# Side-chain changes in an antibody against a Nocardia DUF4440 protein

We start with an antibody Fv that sits across a helix and the following loop of its target, a DUF4440 domain-containing protein from Nocardia. Both antibody chains take part. Every structure and outcome here is computed, and none is measured.

The target: MNNTALDLLTRYENAFNTNDADAMNALFWRDCSFVNFSGGLVTDRDELLAKQRFVFAPGGPLHEVDVEYQHEVTIELAPAIVQIVARQRTRDSVDPKHDPMHGVIILTVEFRDNDWRVRTGRNTPVSTG

The starting design: VH: QVQLQESGPGLVKPSETLSLTCTVSGFSVSDPLAHWVRQAPGKGLEWLGVILPSGITYYNTPFTSRLTISVDTSKNQFSLKLSSVTAADTAVYYCARLPNKRPHHWGQGTLVTVSS VL: EIVLTQSPDFQSVTPKEKVTITCRASQSVIYFLHWYQQKPDQSPKLLIKHATELASGIPSRFSGSGSGTDFTLTINSLEAEDAATYYCQQYIDVPLTFGQGTKLEIK

The predicted pose of the binder on its target:
């Protein structure tokens, strides 16, 4: 079960790096919430999809931005509730000390309807100064 | 060499629909991306909306009920329609291609005056 | 929606001086901020992309700095041709927004 929850982090990274907003959104339950990397709160999965489609489309800020998520810790909060913590960085950054994609993502995932999906998440930039 | 050119009526009566065309030359229509931006005389830039290569549109909040952005890939043309115009819609209207990692291209702009 | 506030609104400047223009965002835009230059009766011209990267063909006297919510455009030894209105623009989220503009005039 924990390995299946960790597979979600791999799918999240793949969706990010292939600019696949629909694949990323499918990782979320309809009653989800998310605080994005700019501090914006979204509590409607359809609104989240619209924002994901914008940021990954050609001309969007995350289009052709490659990241990697380094798993830090998994916390079993309950049998069907797992929290995944990962560090976000630019993949193959030429200057890792000045990586504006450096952040920490926390995904609280829930097993429901025979699947693990995100109930709430937060992606927080890491300040360097 | 990419060029964008806005065209349409320079004068539109109040309550009517403002209709503009942005004609693109110098590249393939396989990646149709267009932003529309306007600038009232003596004022700053105001983003109106975008149509993405997928055909998905995003509109600035005040315009969601009045604005339609579309593309005709067979004609290399983007279109803007703004319904129920008032004098507040008098502006220079720009179409622009604003990709993240490639050069930006702006049309010359076209002045549309809303007046009776 | 993300509000960008520029300072100053207007500045009368002398050639060869260093000029700084600031842009403050109401929430973090990380580095997803552009600076544009617009001369009278012309389309906006991309000056600085991604907060700090000089756009192609732009003179090296222009530079950008900052990330998150506080950004600065610097003109390091102003030339007469730099008299224009300057806009910051965020592109991290829809609706895209511009700062209100900063007009530079030659003294």
């Amino acid at each position: 079960m924990n390995n299946t929850a960790l597979d979600l982090l791999t799918r999240y990274e793949n969706a990010f790096n292939t600019n696949d907003a629909d694949a990323m959104n499918a990782l979320f339950w309809r009653d989800c919430s998310f605080v994005n990397f700019s501090g914006g709160l979204v509590t409607d999965r359809d609104e989240l999809l619209a924002k994901q489609r914008f940021v990954f489309a050609p001309g969007g800020p995350l289009h052709e931005v490659d990241v990697e998520y380094q798993h830090e810790v998994t916390i079993e909060l309950a049998p069907a509730i797992v929290q995944i913590v990962a560090r976000q960085r630019t993949r193959d950054s030429v200057d890792p000390k000045h990586d504006p994609m450096h952040g920490v993502i926390i995904l609280t995932v829930e097993f429901r309807d025979n699947d693990w999906r995100v109930r709430t998440g937060r992606n927080t930039p890491v300040s360097t100064g | 060499q990419v060029q964008l050119q806005e065209s349409g009526p320079g004068l539109v009566k109040p309550s009517e629909t403002l209709s503009l065309t942005c004609t693109v030359s110098g590249f393939s229509v396989s990646d149709p991306l267009a932003h529309w931006v306007r600038q009232a005389p003596g004022k700053g830039l105001e983003w109106l909306g975008v149509i993405l290569p997928s055909g998905i549109t995003y509109y600035n909040t005040p315009f969601t009920s009045r604005l339609t952005i579309s593309v005709d890939t067979s004609k290399n043309q983007f279109s803007l329609k703004l319904s129920s115009v008032t004098a507040a819609d008098t502006a220079v209207y720009y179409c622009a291609r604003l990709p993240n990692k490639r050069p930006h291209h702006w049309g010359q702009g076209t002045l549309v005056t809303v007046s009776s | 929606e993300i509000v960008l506030t520029q300072s100053p609104d207007f500045q009368s400047v002398t050639p060869k001086e260093k000029v700084t223009i600031t842009c403050r965002a109401s929430q973090s835009v990380i580095y997803f901020l552009h600076w544009y230059q617009q001369k009278p009766d012309q389309s906006p011209k991309l000056l600085i992309k991604h907060a700090t990267e000089l756009a192609s063909g732009i003179p090296s006297r222009f530079s950008g700095s900052g990330s998150g919510t506080d950004f600065t455009l610097t003109i390091n030894s102003l030339e007469a041709e730099d008299a224009a209105t300057y806009y910051c623009q965020q592109y991290i989220d829809v609706p895209l927004t511009f700062g209100q503009g900063t007009k530079l005039e030659i003294k």

H: and L: mark heavy- and light-chain residues, target residues carry no prefix, and numbering runs sequentially along each chain. Each round modifies the incumbent, our best design so far.

1. We begin with L:Leu96Phe in CDR-L3, where the leucine rests against Phe54 of the target helix. The change makes for a far worse predicted binder. The variant cannot be placed reliably, perhaps because a rigid ring does not fit beside Phe54.

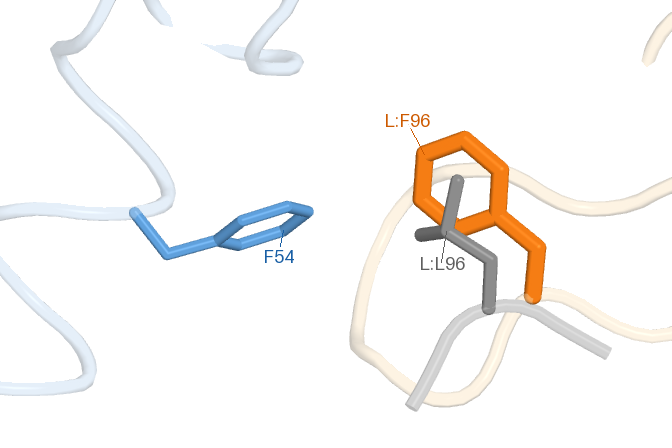
L:Leu96Phe beside Phe54, with the old side chain gray, the new one orange and the target blue. Throughout, dashed lines are the polar contacts of just the one model drawn; the discussion ignores those that don't recur across predictions.

2. Next come H:Tyr58Ile, L:Asp93Trp and L:Val94Phe. The tyrosine lies against Ala50 and Phe54 and hydrogen-bonds to their backbone, the aspartate pairs with Lys51, and the valine touches Phe54. Taken together, the changes appear to disfavor binding strongly in the prediction. No dependable structure emerges, and either lost polar bonds or added bulk could be responsible.

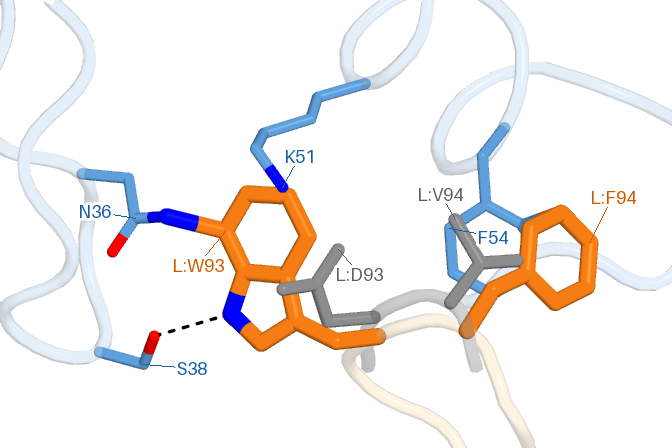
L:Asp93Trp and L:Val94Phe with Ser38, Lys51 and Phe54.

3. Now we pair H:Asp31Ile with L:Ile30Trp. The aspartate has no steady partner, while the isoleucine meets Phe37 and Pro100. This variant's modelled engagement fades sharply, and its placement is uncertain. Tryptophan may be too large here, though we cannot separate the changes.

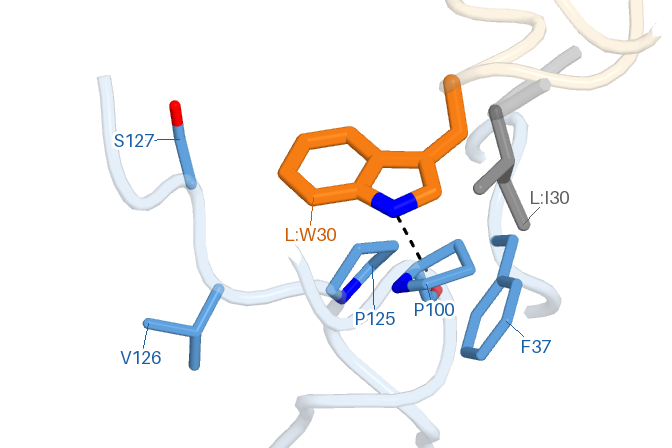
L:Ile30Trp near Phe37, Pro100 and Pro125.

4. H:Asp31Arg replaces that same aspartate, alongside H:Leu52Tyr at a CDR-H2 leucine touching Ala57. The expected effect is weaker binding, so the starting design stays. Without a trustworthy pose, crowding by the tyrosine is only a guess.

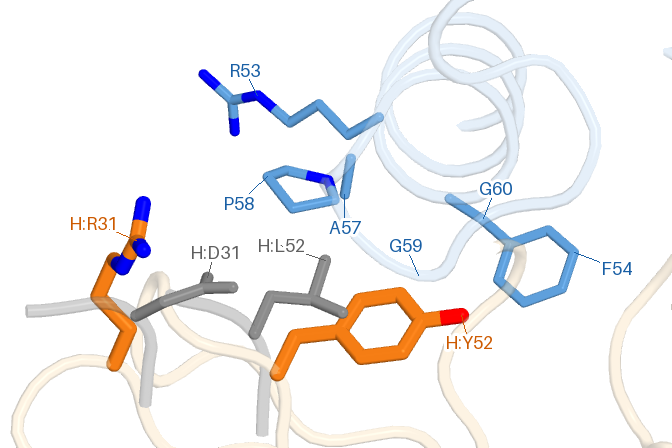
H:Leu52Tyr and H:Asp31Arg near Phe54, Ala57 and Pro58.

5. H:Leu33Met alters a CDR-H1 leucine that only grazes Pro58 and Gly59. With it, the antibody is predicted to bind far more tightly, and we have a new incumbent. The methionine reaches Phe54, as H:Leu52 now does, while H:Asn100 gains contact with Pro61 and a backbone hydrogen bond to Gly59. A longer, flexible, nonpolar chain probably fills space that branched leucine cannot, helping neighboring loops settle.

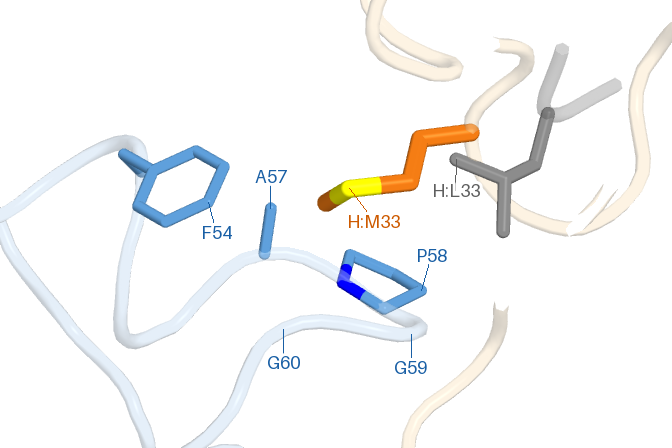
H:Leu33Met with Phe54 and the loop from Ala57 to Gly60.

6. L:Ile30Phe revisits the CDR-L1 isoleucine beside Phe37 and Pro100. It makes for a much worse computed binder. The ring keeps Phe37 but trades Pro100 for Pro125. Elsewhere, L:Ser28 loses its hydrogen bond to Ser38, L:Tyr31 leaves Met101, and H:Asn100 stops packing against Gly60. The extra bulk seems to push the antibody out of position.

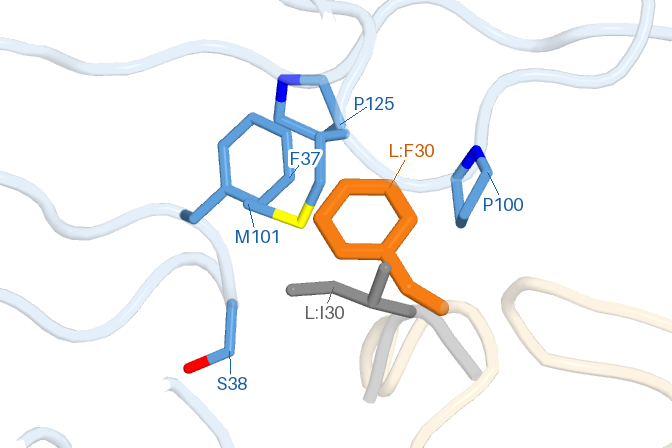
L:Ile30Phe among Phe37, Ser38, Pro100 and Pro125.

7. H:Leu52Lys replaces a leucine that now touches both Phe54 and Ala57. Taken on its own, it is predicted to disfavor binding heavily. The complex has no reliable arrangement, plausibly because a long, charged side chain is costly to bury against this nonpolar patch.

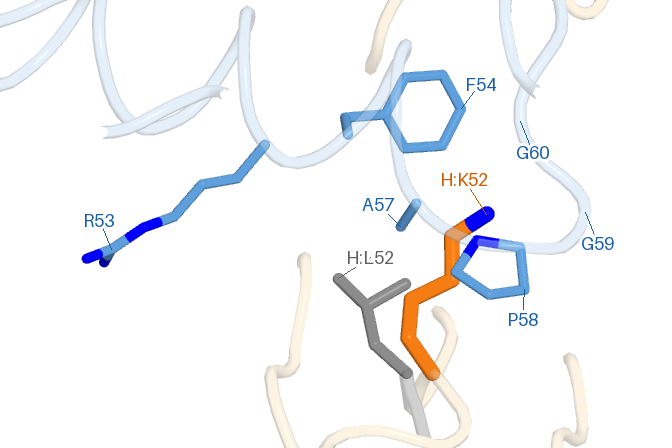
H:Leu52Lys near Arg53, Phe54 and Ala57.

8. H:Pro32Thr and H:Pro99Asp replace prolines that brush the target loop, the first at Pro58 and Gly59, the second at Gly59. The variant's predicted engagement intensifies, and both changes carry forward. The new residues still hardly touch the target. However, H:Met33 gains a backbone hydrogen bond with Pro58 and contact with Gly60, and L:Tyr91 bonds to the Gly59 backbone. Removing one or both rigid prolines may let the antibody's loops fit more closely.

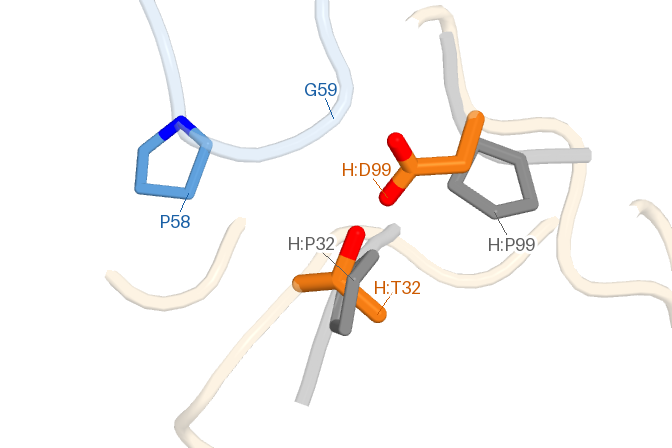
H:Pro32Thr and H:Pro99Asp beside Pro58 and Gly59.

9. Consider H:Leu52Pro with L:Tyr91Asp. The leucine meets Phe54 and Ala57, while the tyrosine bonds to Gly59 and lies against Gly60 and Pro61. Binding is expected to get neither stronger nor weaker, so the incumbent stays. Both replacements make only glancing contact, and H:Met33 loses its hold on Pro58 through Gly60, while H:Asp99 settles against Gly59. The contacts do not explain why these losses cost so little.

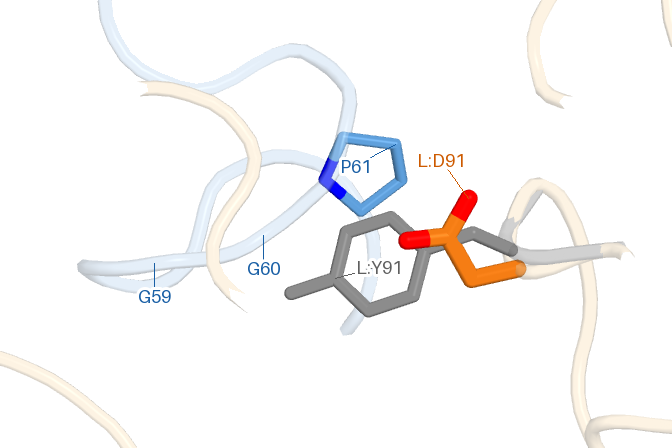
L:Tyr91Asp with Gly59, Gly60 and Pro61.

10. H:Met33Thr shortens the residue that touches Phe54, Gly59 and Gly60 and bonds to Pro58. With it, the modelled antibody binds less tightly. Threonine merely skims Pro58, and H:Leu52 loses Phe54. Like leucine, threonine probably lacks the reach for this site.

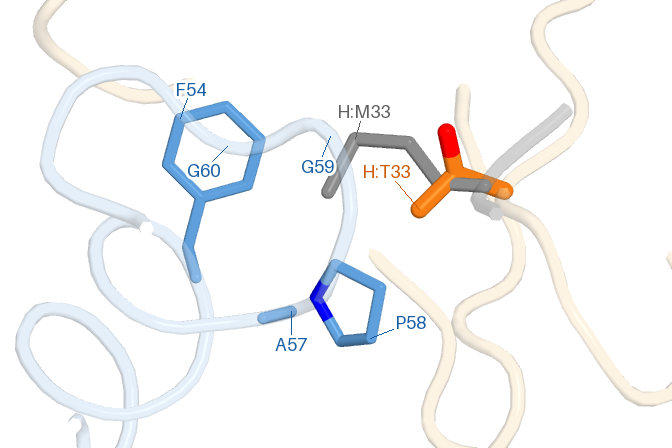
H:Met33Thr with Phe54, Pro58, Gly59 and Gly60.

11. L:Asp93Pro replaces the aspartate that forms a salt bridge with Lys51. This makes for a worse predicted binder. Proline finds no steady partner, although H:Val50 picks up Phe54. The lost charge pair is a likely cause, and a constrained backbone may contribute.

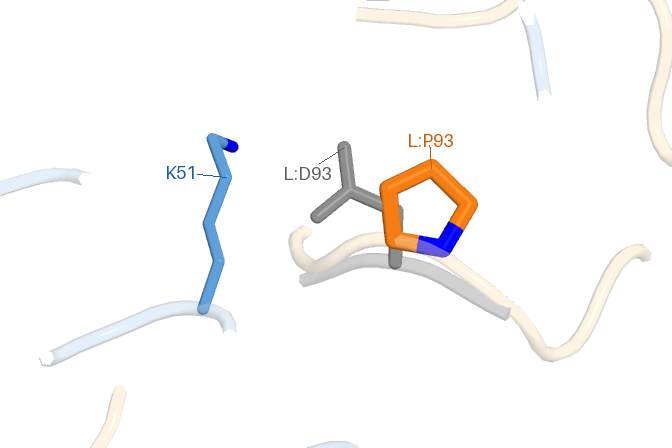
L:Asp93Pro beside Lys51.

12. We now combine H:Pro53Asp, at a proline resting on Pro58, with L:Tyr91Leu, at the tyrosine spanning Gly59 to Pro61. Together they appear binding-neutral in the calculation, and neither is kept. The aspartate retains Pro58, while the leucine just grazes Pro61. H:Met33 loses its hydrogen bond to Pro58, and H:Asn100 those to Gly60 and His63, suggesting these bonds are dispensable here.

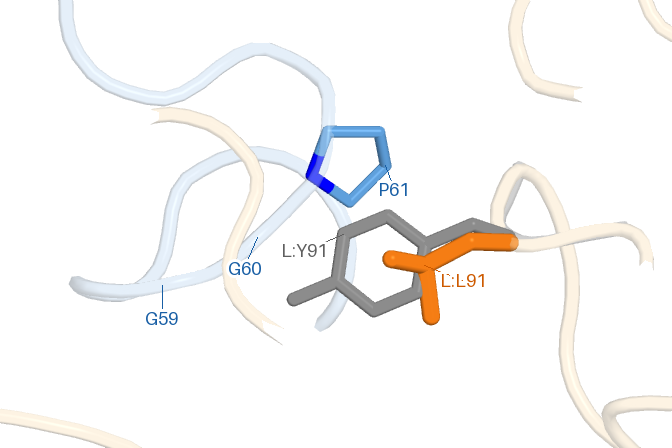
L:Tyr91Leu with Gly59, Gly60 and Pro61.

13. This round brings H:Ala34Leu, L:Tyr91Ser and L:Val94Thr. The alanine has no steady target contact, the tyrosine holds Gly59 to Pro61, and the valine meets Phe54. Computed engagement intensifies, and all three changes join the incumbent. The leucine also lacks a steady partner, the serine brushes Phe54 and Pro61, and the threonine keeps Phe54. H:Thr32 gains a hydrogen bond to the Pro58 backbone, while H:Leu52 loses Phe54. Perhaps CDR-H1 is repositioned from within, but no single change can take the credit.

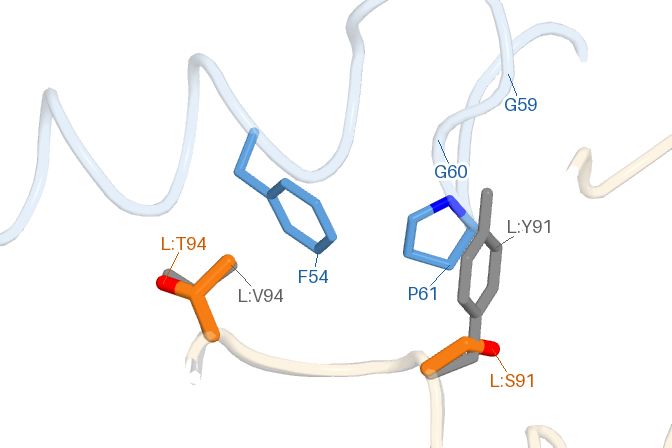
L:Tyr91Ser and L:Val94Thr near Phe54 and Pro61.

14. L:Tyr31Ile and L:Ile92Met alter residues lying against Pro100 and Pro61, respectively. The expected effect is that binding stays about level, so we keep the incumbent. The new isoleucine still meets Pro100, while the methionine lightly touches Ser38, Phe54, Val55 and Pro61. General nonpolar contact may suffice at these positions.

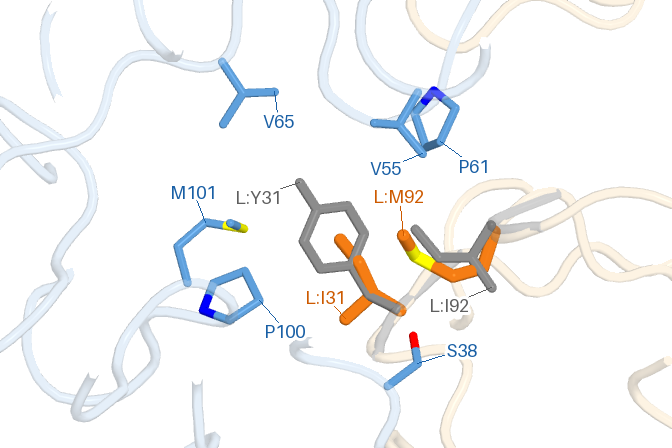
L:Ile92Met and L:Tyr31Ile near Ser38, Val55, Pro61 and Pro100.

15. H:Asn100Ala trims a CDR-H3 residue that lies along Gly59 to Pro61 and hydrogen-bonds to the backbone of Gly59, Gly60 and His63. The antibody is predicted to bind about as tightly, and the incumbent stands. Only the backbone-to-backbone bond with Gly59 survives. Possibly the asparagine's bonds only just repay the cost of shedding water.

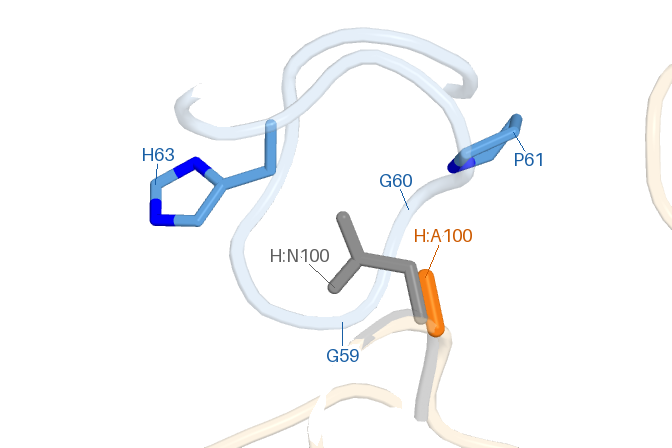
H:Asn100Ala with Gly59, Gly60, Pro61 and His63.

The best design overall comes from round 13, carrying H:Pro32Thr, H:Leu33Met, H:Ala34Leu, H:Pro99Asp, L:Tyr91Ser and L:Val94Thr. It is predicted to bind far better than the start, and its interface is modelled with confidence.

Its sequence: VH: QVQLQESGPGLVKPSETLSLTCTVSGFSVSDTMLHWVRQAPGKGLEWLGVILPSGITYYNTPFTSRLTISVDTSKNQFSLKLSSVTAADTAVYYCARLDNKRPHHWGQGTLVTVSS VL: EIVLTQSPDFQSVTPKEKVTITCRASQSVIYFLHWYQQKPDQSPKLLIKHATELASGIPSRFSGSGSGTDFTLTINSLEAEDAATYYCQQSIDTPLTFGQGTKLEIK

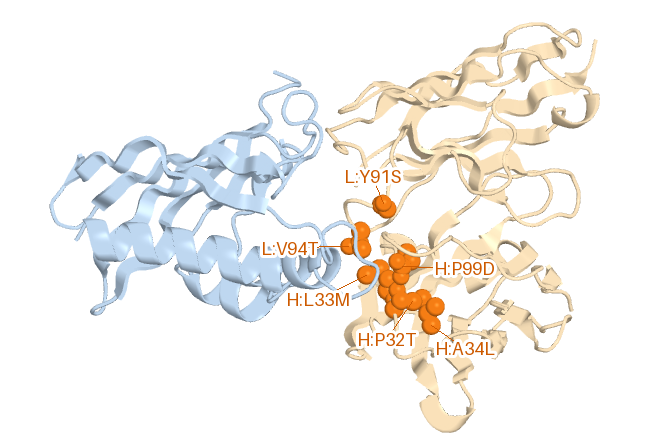
The whole final complex, with the target pale blue, the antibody pale orange and side chains that differ from the start as orange spheres.

So what does this target want? The predictions favor close, largely nonpolar packing around Phe54: methionine at H:33 for reach, leucine at L:96, and a compact residue at L:94. They also favor isoleucine at L:30 against Phe37 and Pro100, and aspartate at L:93 facing Lys51. H:Tyr58 holds the helix, though it is never tested alone.

Along the loop from Pro58 to Pro61, backbone fit seems to matter more than individual side-chain bonds. Threonine at H:32 with aspartate at H:99 is favored over the prolines, as is the combination of H:Leu34, L:Ser91 and L:Thr94 over its predecessors, while H:100 tolerates alanine. The predictions argue against aromatic rings at L:30 and L:96, lysine at H:52, shorter side chains at H:33, and trading the Lys51 salt bridge for a proline.